Engineer: The target is a protostome protein containing a transcriptional coactivator p15 (PC4) C-terminal domain: MMFELGKMRFVCVRSFKGKTFIDIREYYNDKGSGQMKPGKKGISLSIDQYEQFKCILDSIDKKINTV

The starting antibody Fv is: VH: DVQLVESGGGLVQPGGSRKLSCAASGFTSINSIEHWVRQAPEKGLEWVAYIFVLDGDTYYADTVKGRFTISRDNPKNTLFLQMTSLRSEDTAMYYCARVDFAKYQGLAVMDVWGAGTTVTVSS VL: DIQLTQSPASLAVSLGQRVTISCRASESLSDEGIDLLQWYQQKPGQPPKLLIYAASNLHSGVPARFSGSGSGTDFSLNIHPVEEDDIAMYFCQQTRKLPWTFGGGTKLEIK

Structure prediction before any mutation:
Amino acid sequence: MMFELGKMRFVCVRSFKGKTFIDIREYYNDKGSGQMKPGKKGISLSIDQYEQFKCILDSIDKKINTV
Amino acid sequence: DVQLVESGGGLVQPGGSRKLSCAASGFTSINSIEHWVRQAPEKGLEWVAYIFVLDGDTYYADTVKGRFTISRDNPKNTLFLQMTSLRSEDTAMYYCARVDFAKYQGLAVMDVWGAGTTVTVSS
Amino acid sequence: DIQLTQSPASLAVSLGQRVTISCRASESLSDEGIDLLQWYQQKPGQPPKLLIYAASNLHSGVPARFSGSGSGTDFSLNIHPVEEDDIAMYFCQQTRKLPWTFGGGTKLEIK
């Protein structure tokens, strides 16, 4: 379950031991296998952190207009 | 609803050249990988080459390396296979196929195929 | 290169029967717990159609009478009950290592 952000970046919703995480990460194409693999650059959010991120989107949008 | 349509096949003499096209319709992700796969008469399928849509990186099977060039016209959403120094063993139905990693959790899964175009190398 | 050996090369069965098609790999197809093997159906005059991905995942829109199993080097495609629409060639494919390779195919016919 991956959602594209563009330029080899994806959001993946995953479960581990009954907890849900939102992973936002850069991927790369592994030349040996031809598979897409997660890169070192990214962040995993807990549900609580994701809910907080949603709460600040308007503030982020306003800041985008002033930089 | 991606659809792929190949064209450019036909009869060619050994040592000749031919350029195949694959026109894509519908949404195509910039994170897609597009492939050429061929199937010789009464034989199995053979992977030929792929191109990564985002950055244009390419990979070739050893059987075609140095003779075939895969490329893409991103504005026209069209994949190409330039074939040169053709041999009788290159005679096959050529398919284009797509991998959309987002749909399959990052797995390289060829879920969309074109109908194919036939290249016949005969003297 | 990873070779895939399918068996049988062909078979004919009665409608409603069970079919099992084997695919054996020359080396493990497992990558971090995921078996990178696909199954395709190909009817005459048509391109391959995806049935199963990652050994056992049924592709969207494929009837539940198709199933995949196996791990490591030994894999099976199962069809039960066989219907007339299942007359086709069946191919396995590995995506563990480039060059990606296909099995030689299994022809399924109805008696």
């Amino acid at each position: 379950m991956m959602f594209e952000l563009g330029k080899m970046r994806f959001v993946c919703v995953r479960s581990f031991k009954g907890k849900t995480f939102i992973d936002i990460r850069e991927y790369y194409n592994d030349k040996g296998s031809g598979q897409m693999k997660p890169g070192k650059k990214g962040i995993s959010l807990s549900i609580d952190q994701y809910e907080q991120f949603k709460c600040i989107l308007d503030s982020i949008d306003k800041k985008i207009n002033t930089v | 609803d991606v659809q792929l349509v190949e064209s450019g096949g036909g009869l060619v003499q050994p040592g000749g050249s031919r350029k195949l096209s694959c026109a894509a319709s519908g949404f195509t992700s910039i994170n897609s990988i597009e492939h050429w796969v061929r199937q010789a008469p009464e034989k199995g399928l053979e992977w030929v080459a792929y191109i990564f849509v985002l950055d244009g990186d390419t990979y070739y099977a050893d059987t075609v390396k140095g003779r075939f060039t895969i490329s893409r016209d991103n504005p026209k959403n069209t994949l190409f296979l330039q074939m040169t120094s053709l041999r009788s063993e290159d005679t096959a139905m050529y398919y284009c196929a797509r991998v959309d990693f987002a749909k399959y959790q990052g797995l390289a899964v060829m879920d969309v195929w074109g109908a194919g175009t036939t290249v016949t190398v005969s003297s | 290169d990873i070779q895939l050996t399918q068996s049988p090369a062909s078979l004919a069965v009665s409608l409603g029967q069970r079919v099992t098609i084997s695919c054996r790999a020359s080396e493990s197809l497992s990558d971090e717990g995921i078996d990178l093997l696909q199954w395709y159906q190909q009817k005459p005059g048509q391109p391959p159609k995806l049935l199963i991905y990652a050994a056992s995942n049924l592709h969207s829109g494929v009837p539940a009478r198709f199933s995949g199993s196996g791990s490591g080097t030994d894999f099976s495609l199962n069809i039960h009950p066989v219907e007339e629409d299942d007359i086709a060639m069946y191919f396995c494919q590995q995506t563990r290592k480039l060059p990606w390779t296909f099995g030689g195919g299994t022809k399924l016919e109805i008696k």

How does it sit?

Analyst: Every structure and outcome here comes from computational prediction, not measurement. H: and L: mark heavy and light chain residues, numbered sequentially along each chain; unprefixed residues are the target's. The heavy loops cover M1, M2, E4, K7, M8 and F10, and both chains grip the stretch from N29 to K37.

Engineer: Which binds more strongly, H:Y104F/H:Q105G or the start?

Analyst: Neither; they are predicted to be about equal. In CDR-H3, neither ring at H:104 holds the target, while glycine gives up the packing on M1, which therefore seems dispensable.

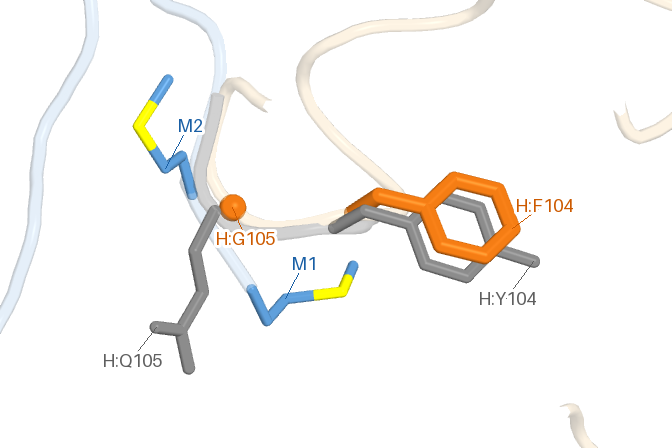
H:Y104F/H:Q105G near M1 and M2, with old side chains gray, new ones orange and target residues blue. In every panel, a dashed line is a polar contact in that particular model; a bond that most other predictions lack is treated as absent in the text.

Engineer: Would H:N31R/H:Q105Y/H:G106V/L:W100S make binding worse or better?

Analyst: Far worse, by prediction. Originally, H:N31 in CDR-H1 hydrogen-bonds to E4 and the M8 backbone, and L:W100 in CDR-L3 to the S33 backbone. The variant cannot be placed reliably, so the cause stays open.

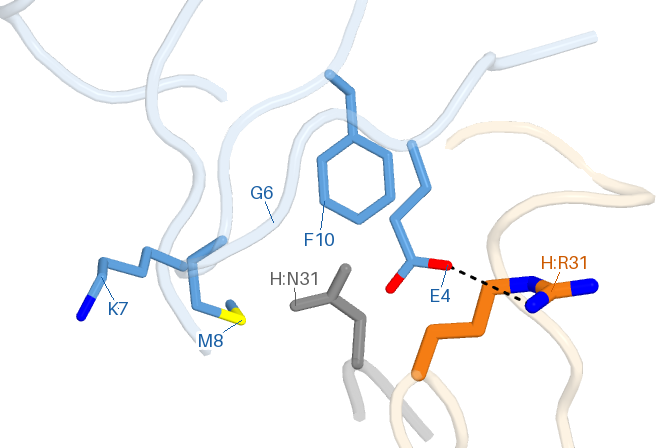
H:N31R near E4, M8 and F10.

Engineer: True or false: L:T95Y/L:L98G would favor binding.

Analyst: False; predicted binding is about the same. Both CDR-L3 positions keep their backbone hydrogen bonds, to Q35 and G32, which may explain why losing side-chain contacts is tolerated.

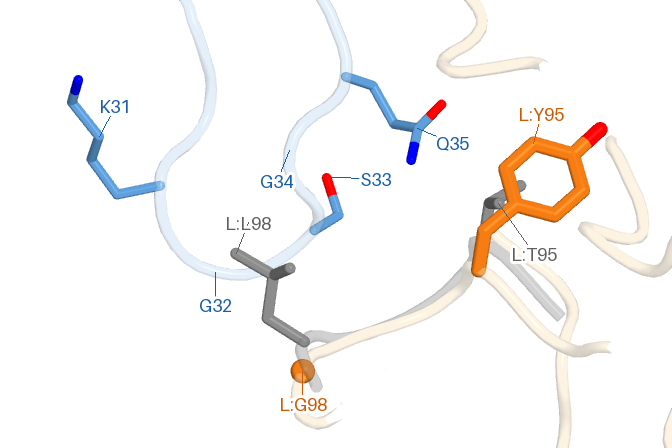
L:T95Y/L:L98G beside K31 through Q35.

Engineer: Does H:Q105D/L:W100Y make the binder less sticky?

Analyst: No, it is predicted to be far stickier, and becomes the running best. Aspartate keeps glutamine's packing on M1 and adds a hydrogen bond to its backbone. Tyrosine keeps the S33 bond and rests on S33 instead of G34. Both plausibly suit exposed backbone, but their contributions cannot be separated.

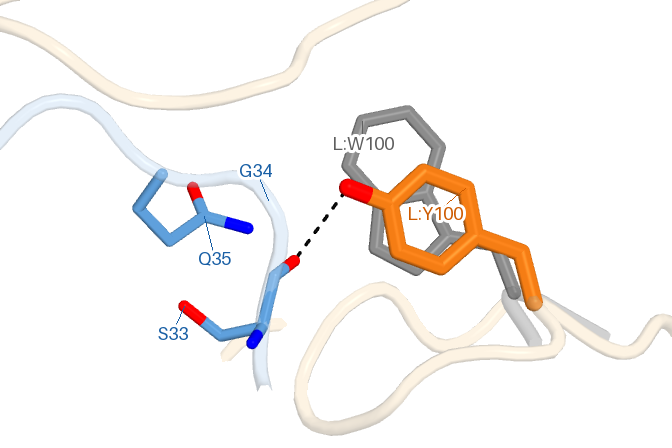
L:W100Y beside S33, G34 and Q35.

Engineer: What does H:L54I/L:L98F do to complex formation?

Analyst: It is predicted to favor it, so both changes carry forward. In CDR-H2, isoleucine covers K7 and M8 as leucine does. Phenylalanine extends packing from S33 to G34, where the lack of a side chain may welcome a flat ring. L:E32 also gains a salt bridge to K37.

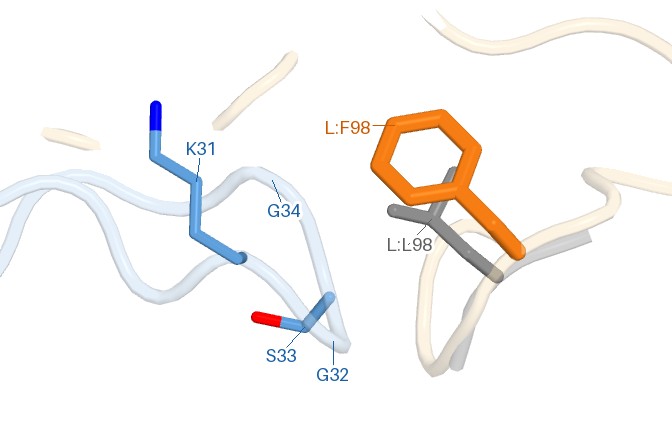
L:L98F beside K31 through G34.

Engineer: How does H:Y50K/H:I54L/H:F101Y/H:D105I rank against the running best?

Analyst: The running best is predicted to bind more strongly. Lysine in CDR-H2 gains a bond to the G34 backbone, but leucine loses K7. In CDR-H3, tyrosine drops the packing on G34 and Q35, and isoleucine cannot replace aspartate's hydrogen bond to M1. Any of these losses could matter.

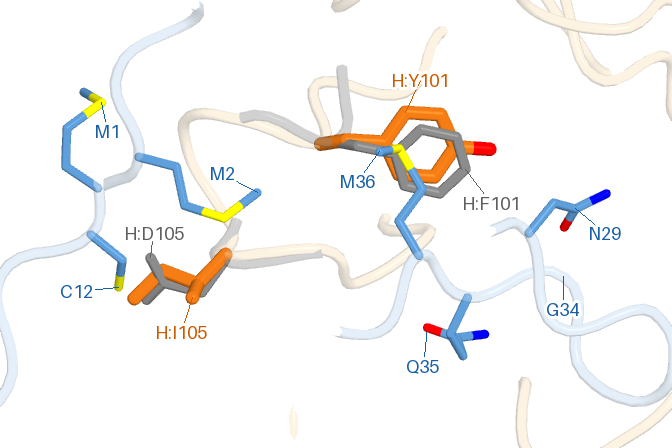
H:F101Y/H:D105I near M1, M2, G34 and M36.

Engineer: Is binding better or worse with H:N31Y/L:R96Y?

Analyst: Worse, in the prediction. Asparagine bonds to E4 and the G6 and M8 backbones. Tyrosine adds packing and a K7 backbone bond, but loses the E4 and G6 bonds, and H:I54 loses its contacts. L:96 in CDR-L3 only grazes the target either way.

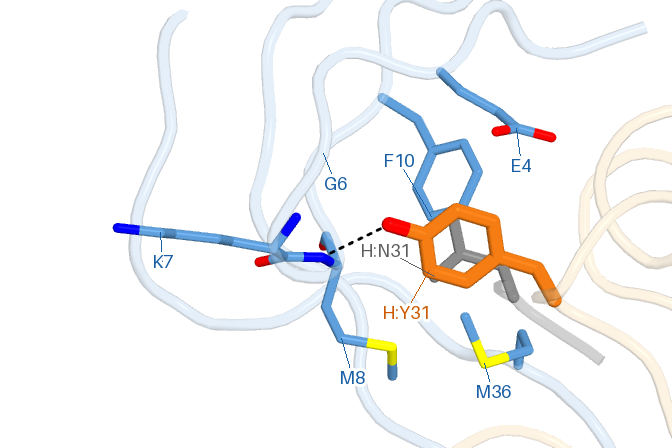
H:N31Y among E4, G6, K7, M8 and F10.

Engineer: True or false: H:K103F/H:G106M would help binding.

Analyst: False; it is predicted to hurt greatly, and no dependable placement emerges. In the running best's CDR-H3, H:K103 merely brushes M1, while H:G106 bonds backbone to backbone with M36. A side chain might disturb that close approach.

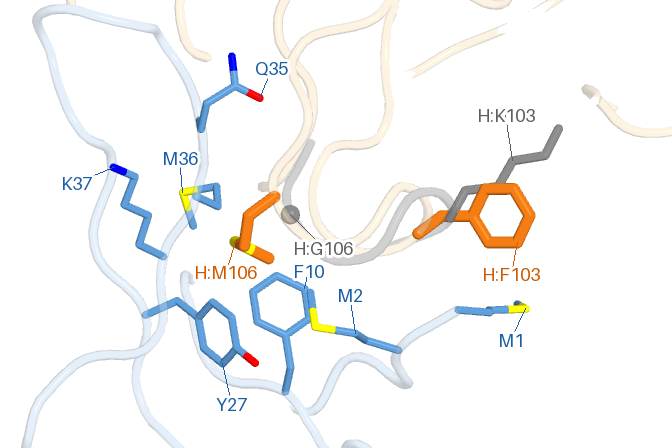
H:K103F/H:G106M laid onto the earlier design's pose, near M1, M2, Y27 and M36.

Engineer: Is H:D55H/H:L107I/L:E32M/L:L36F less sticky?

Analyst: Yes, far less, as modelled. H:D55 in CDR-H2 loses its salt bridge to K31, and L:E32 in CDR-L1 its bridge to K37. The other changed positions meet Q35 much as before, so removing the acids facing those lysines is a plausible cause.

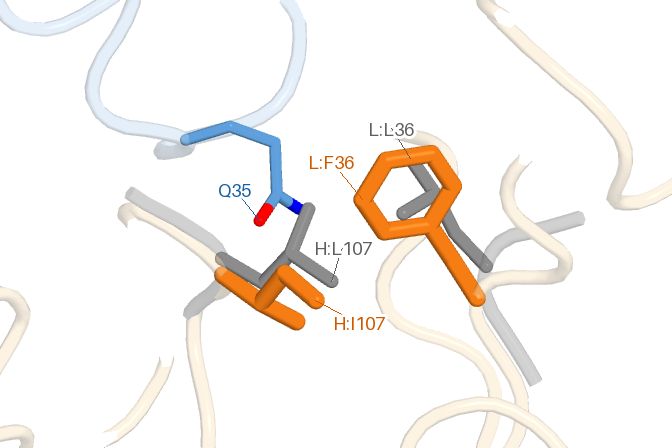
H:L107I/L:L36F around Q35.

Engineer: Predict the effect of H:F101L/H:G106A on complex formation.

Analyst: It is predicted to be strongly disfavored. Leucine reaches only M36, where phenylalanine spans G34 through M36. Alanine touches Y27 and M36 but loses glycine's backbone bond, and the new packing apparently cannot compensate.

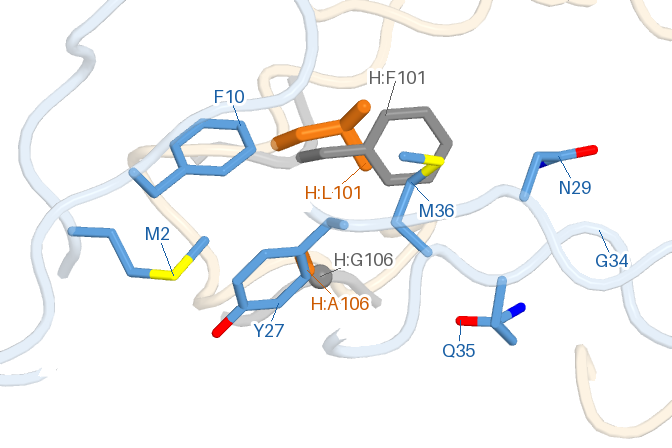
H:F101L/H:G106A near Y27, G34, Q35 and M36.

Engineer: Which binds more strongly, H:A108Y/L:Y100W or the running best?

Analyst: The running best, by a wide predicted margin. The variant's position is uncertain. Tryptophan fits at L:100 in the starting design, so suspicion leans toward added bulk at H:A108 in CDR-H3, whose backbone bonds to Q35.

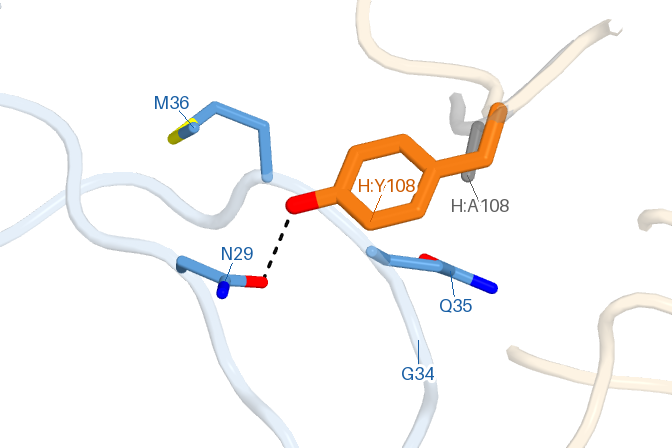
H:A108Y near N29, G34, Q35 and M36.

Engineer: Would H:F27N/H:N31F worsen or improve binding?

Analyst: It is expected to worsen it. H:27 in CDR-H1 has no lasting contact either way. Phenylalanine at H:31 lies against K7, M8 and F10 but forfeits asparagine's hydrogen bonds, suggesting that packing is a poor substitute here.

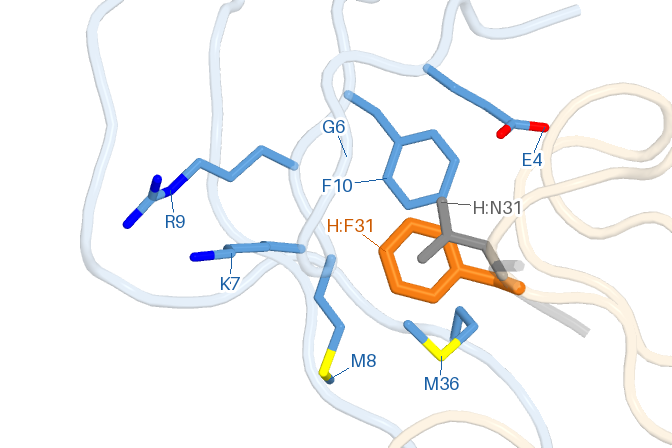
H:N31F among E4, K7, M8 and F10.

Engineer: True or false: H:I30V/H:I33N/H:D57A/L:T95N would favor binding.

Analyst: True, as predicted, and this becomes the running best. In CDR-H1, valine eases off K7, while asparagine turns a glancing contact into a hydrogen bond with the G34 backbone. Alanine in CDR-H2 trades a K31 salt bridge for packing, and L:N95 keeps the backbone bond to Q35. The new bond and wider packing by L:F98 may help, though no change is isolated.

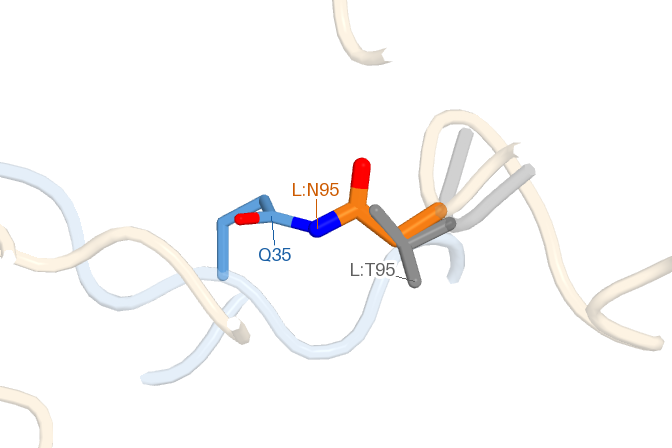
L:T95N beside Q35.

Engineer: Does H:V30Y/H:F52Y reduce stickiness?

Analyst: Yes, predicted stickiness falls. H:Y30 finds no stable contact. In CDR-H2, H:F52 lies against M8, N29 and M36, whereas tyrosine keeps only N29. H:N31 also loses its hydrogen bonds, which may be the greater cost.

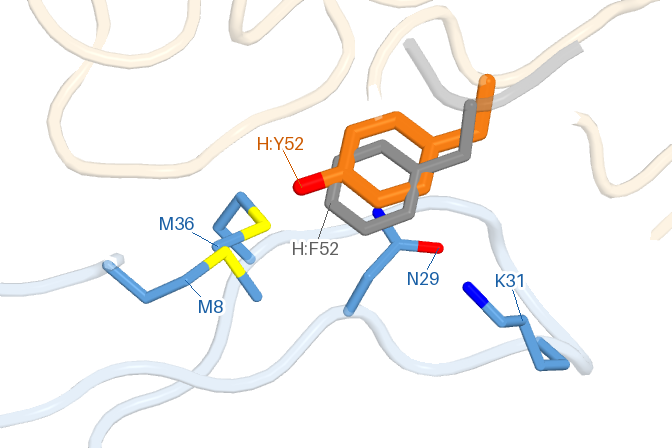
H:F52Y near M8, N29 and M36.

Engineer: How would H:D55Q/H:G106K affect complex formation?

Analyst: It is predicted to be disfavored. Lysine keeps the M36 backbone bond and adds packing on M2, Y27 and M36. Glutamine exchanges the K31 salt bridge for contact with M8, and the L:E32 bridge to K37 also goes, so weaker charge pairing may be responsible.

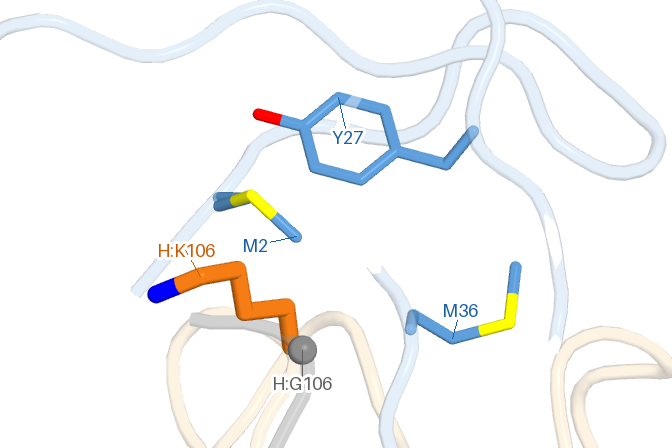
H:G106K near M2, Y27 and M36.

Engineer: Rank H:N31Y/H:F101Y against the running best.

Analyst: The running best has the stronger predicted binding. H:Y101 keeps its packing and adds bonds to N29 and the G34 backbone, but H:N33 loses its own G34 bond. H:Y31 again gives up the E4 and G6 bonds while H:I54 loses its packing, and these losses seem to dominate.

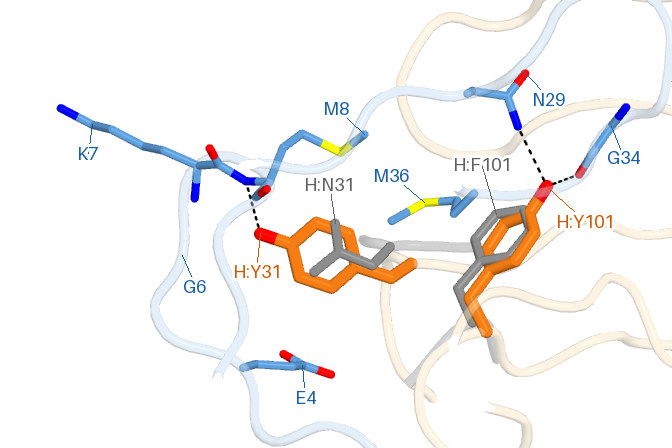
H:N31Y/H:F101Y near E4, M8, N29 and G34.

Engineer: Would H:F52L/L:N95F bind worse or better?

Analyst: Worse, as computed. L:F95 keeps the Q35 bond and adds packing, but leucine loses M8 and M36. Nearby, H:N33 lets go of G34, and H:D55 and H:A57 of K31, so the cost may be spread out.

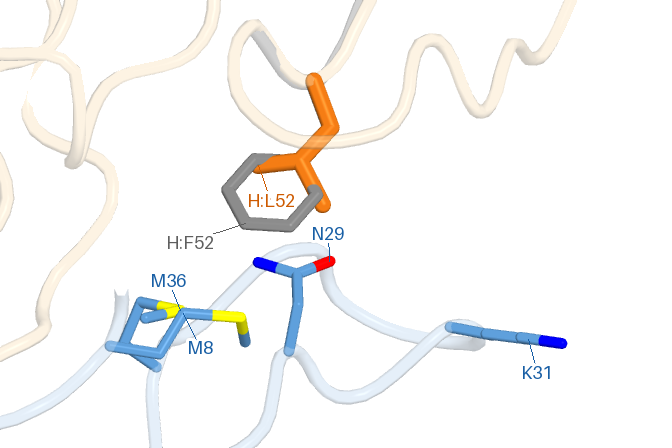
H:F52L near M8, N29, K31 and M36.

Engineer: True or false: H:F52N/L:F98I would favor binding.

Analyst: False; predicted binding hardly moves, and the running best stays. Both positions shed their packing and the K31 salt bridge goes, while isoleucine retains the G32 backbone bond. New hydrogen bonds from H:N52 and H:D55 to N29 may compensate, but the contacts do not fully explain the tie.

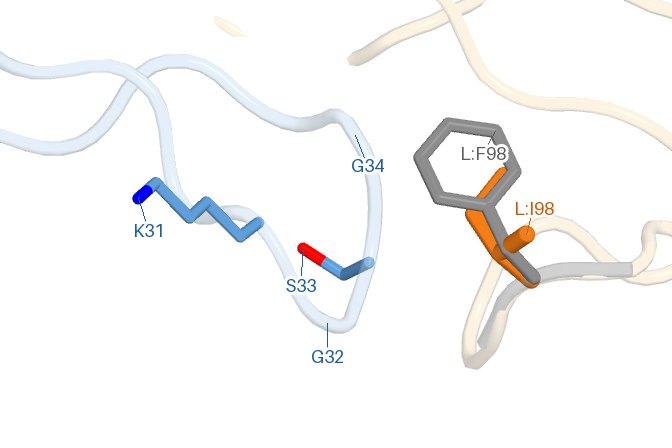
L:F98I beside K31 through G34.

Engineer: Which design is best overall?

Analyst: The one carrying H:Q105D/L:W100Y, H:L54I/L:L98F and H:I30V/H:I33N/H:D57A/L:T95N. Its interface is confidently modelled, and it is predicted to bind far better than the start: VH: DVQLVESGGGLVQPGGSRKLSCAASGFTSVNSNEHWVRQAPEKGLEWVAYIFVIDGATYYADTVKGRFTISRDNPKNTLFLQMTSLRSEDTAMYYCARVDFAKYDGLAVMDVWGAGTTVTVSS VL: DIQLTQSPASLAVSLGQRVTISCRASESLSDEGIDLLQWYQQKPGQPPKLLIYAASNLHSGVPARFSGSGSGTDFSLNIHPVEEDDIAMYFCQQNRKFPYTFGGGTKLEIK

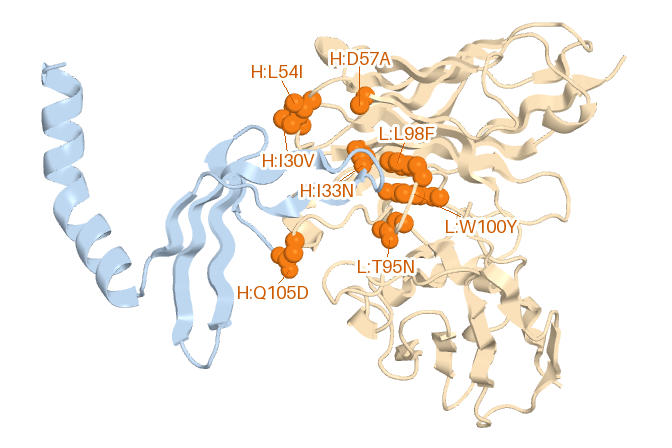
The final complex, with the target pale blue, the binder pale orange and side chains that differ from the start as orange spheres.

Engineer: What does this target want from a binder?

Analyst: The predictions favor hydrogen bonds to its backbone, supported by packing and charge pairing, although grouped changes make each preference an inference. They favor compact polar side chains at H:N31, facing E4, G6 and M8, at H:N33, facing G34, and at H:D105, facing M1. They favor the rings of H:F101, L:F98 and L:Y100 along K31 through M36, and the acids H:D55 and L:E32 opposite K31 and K37. Phenylalanine suits H:52, though asparagine can be tolerated.

They also favor keeping H:G106 and H:A108 small, where the binder's backbone meets M36 and Q35. Designs that enlarge those residues, put a bulky side chain at H:31, replace H:F101 or substitute those acids are all predicted to bind worse, even when they gain other contacts.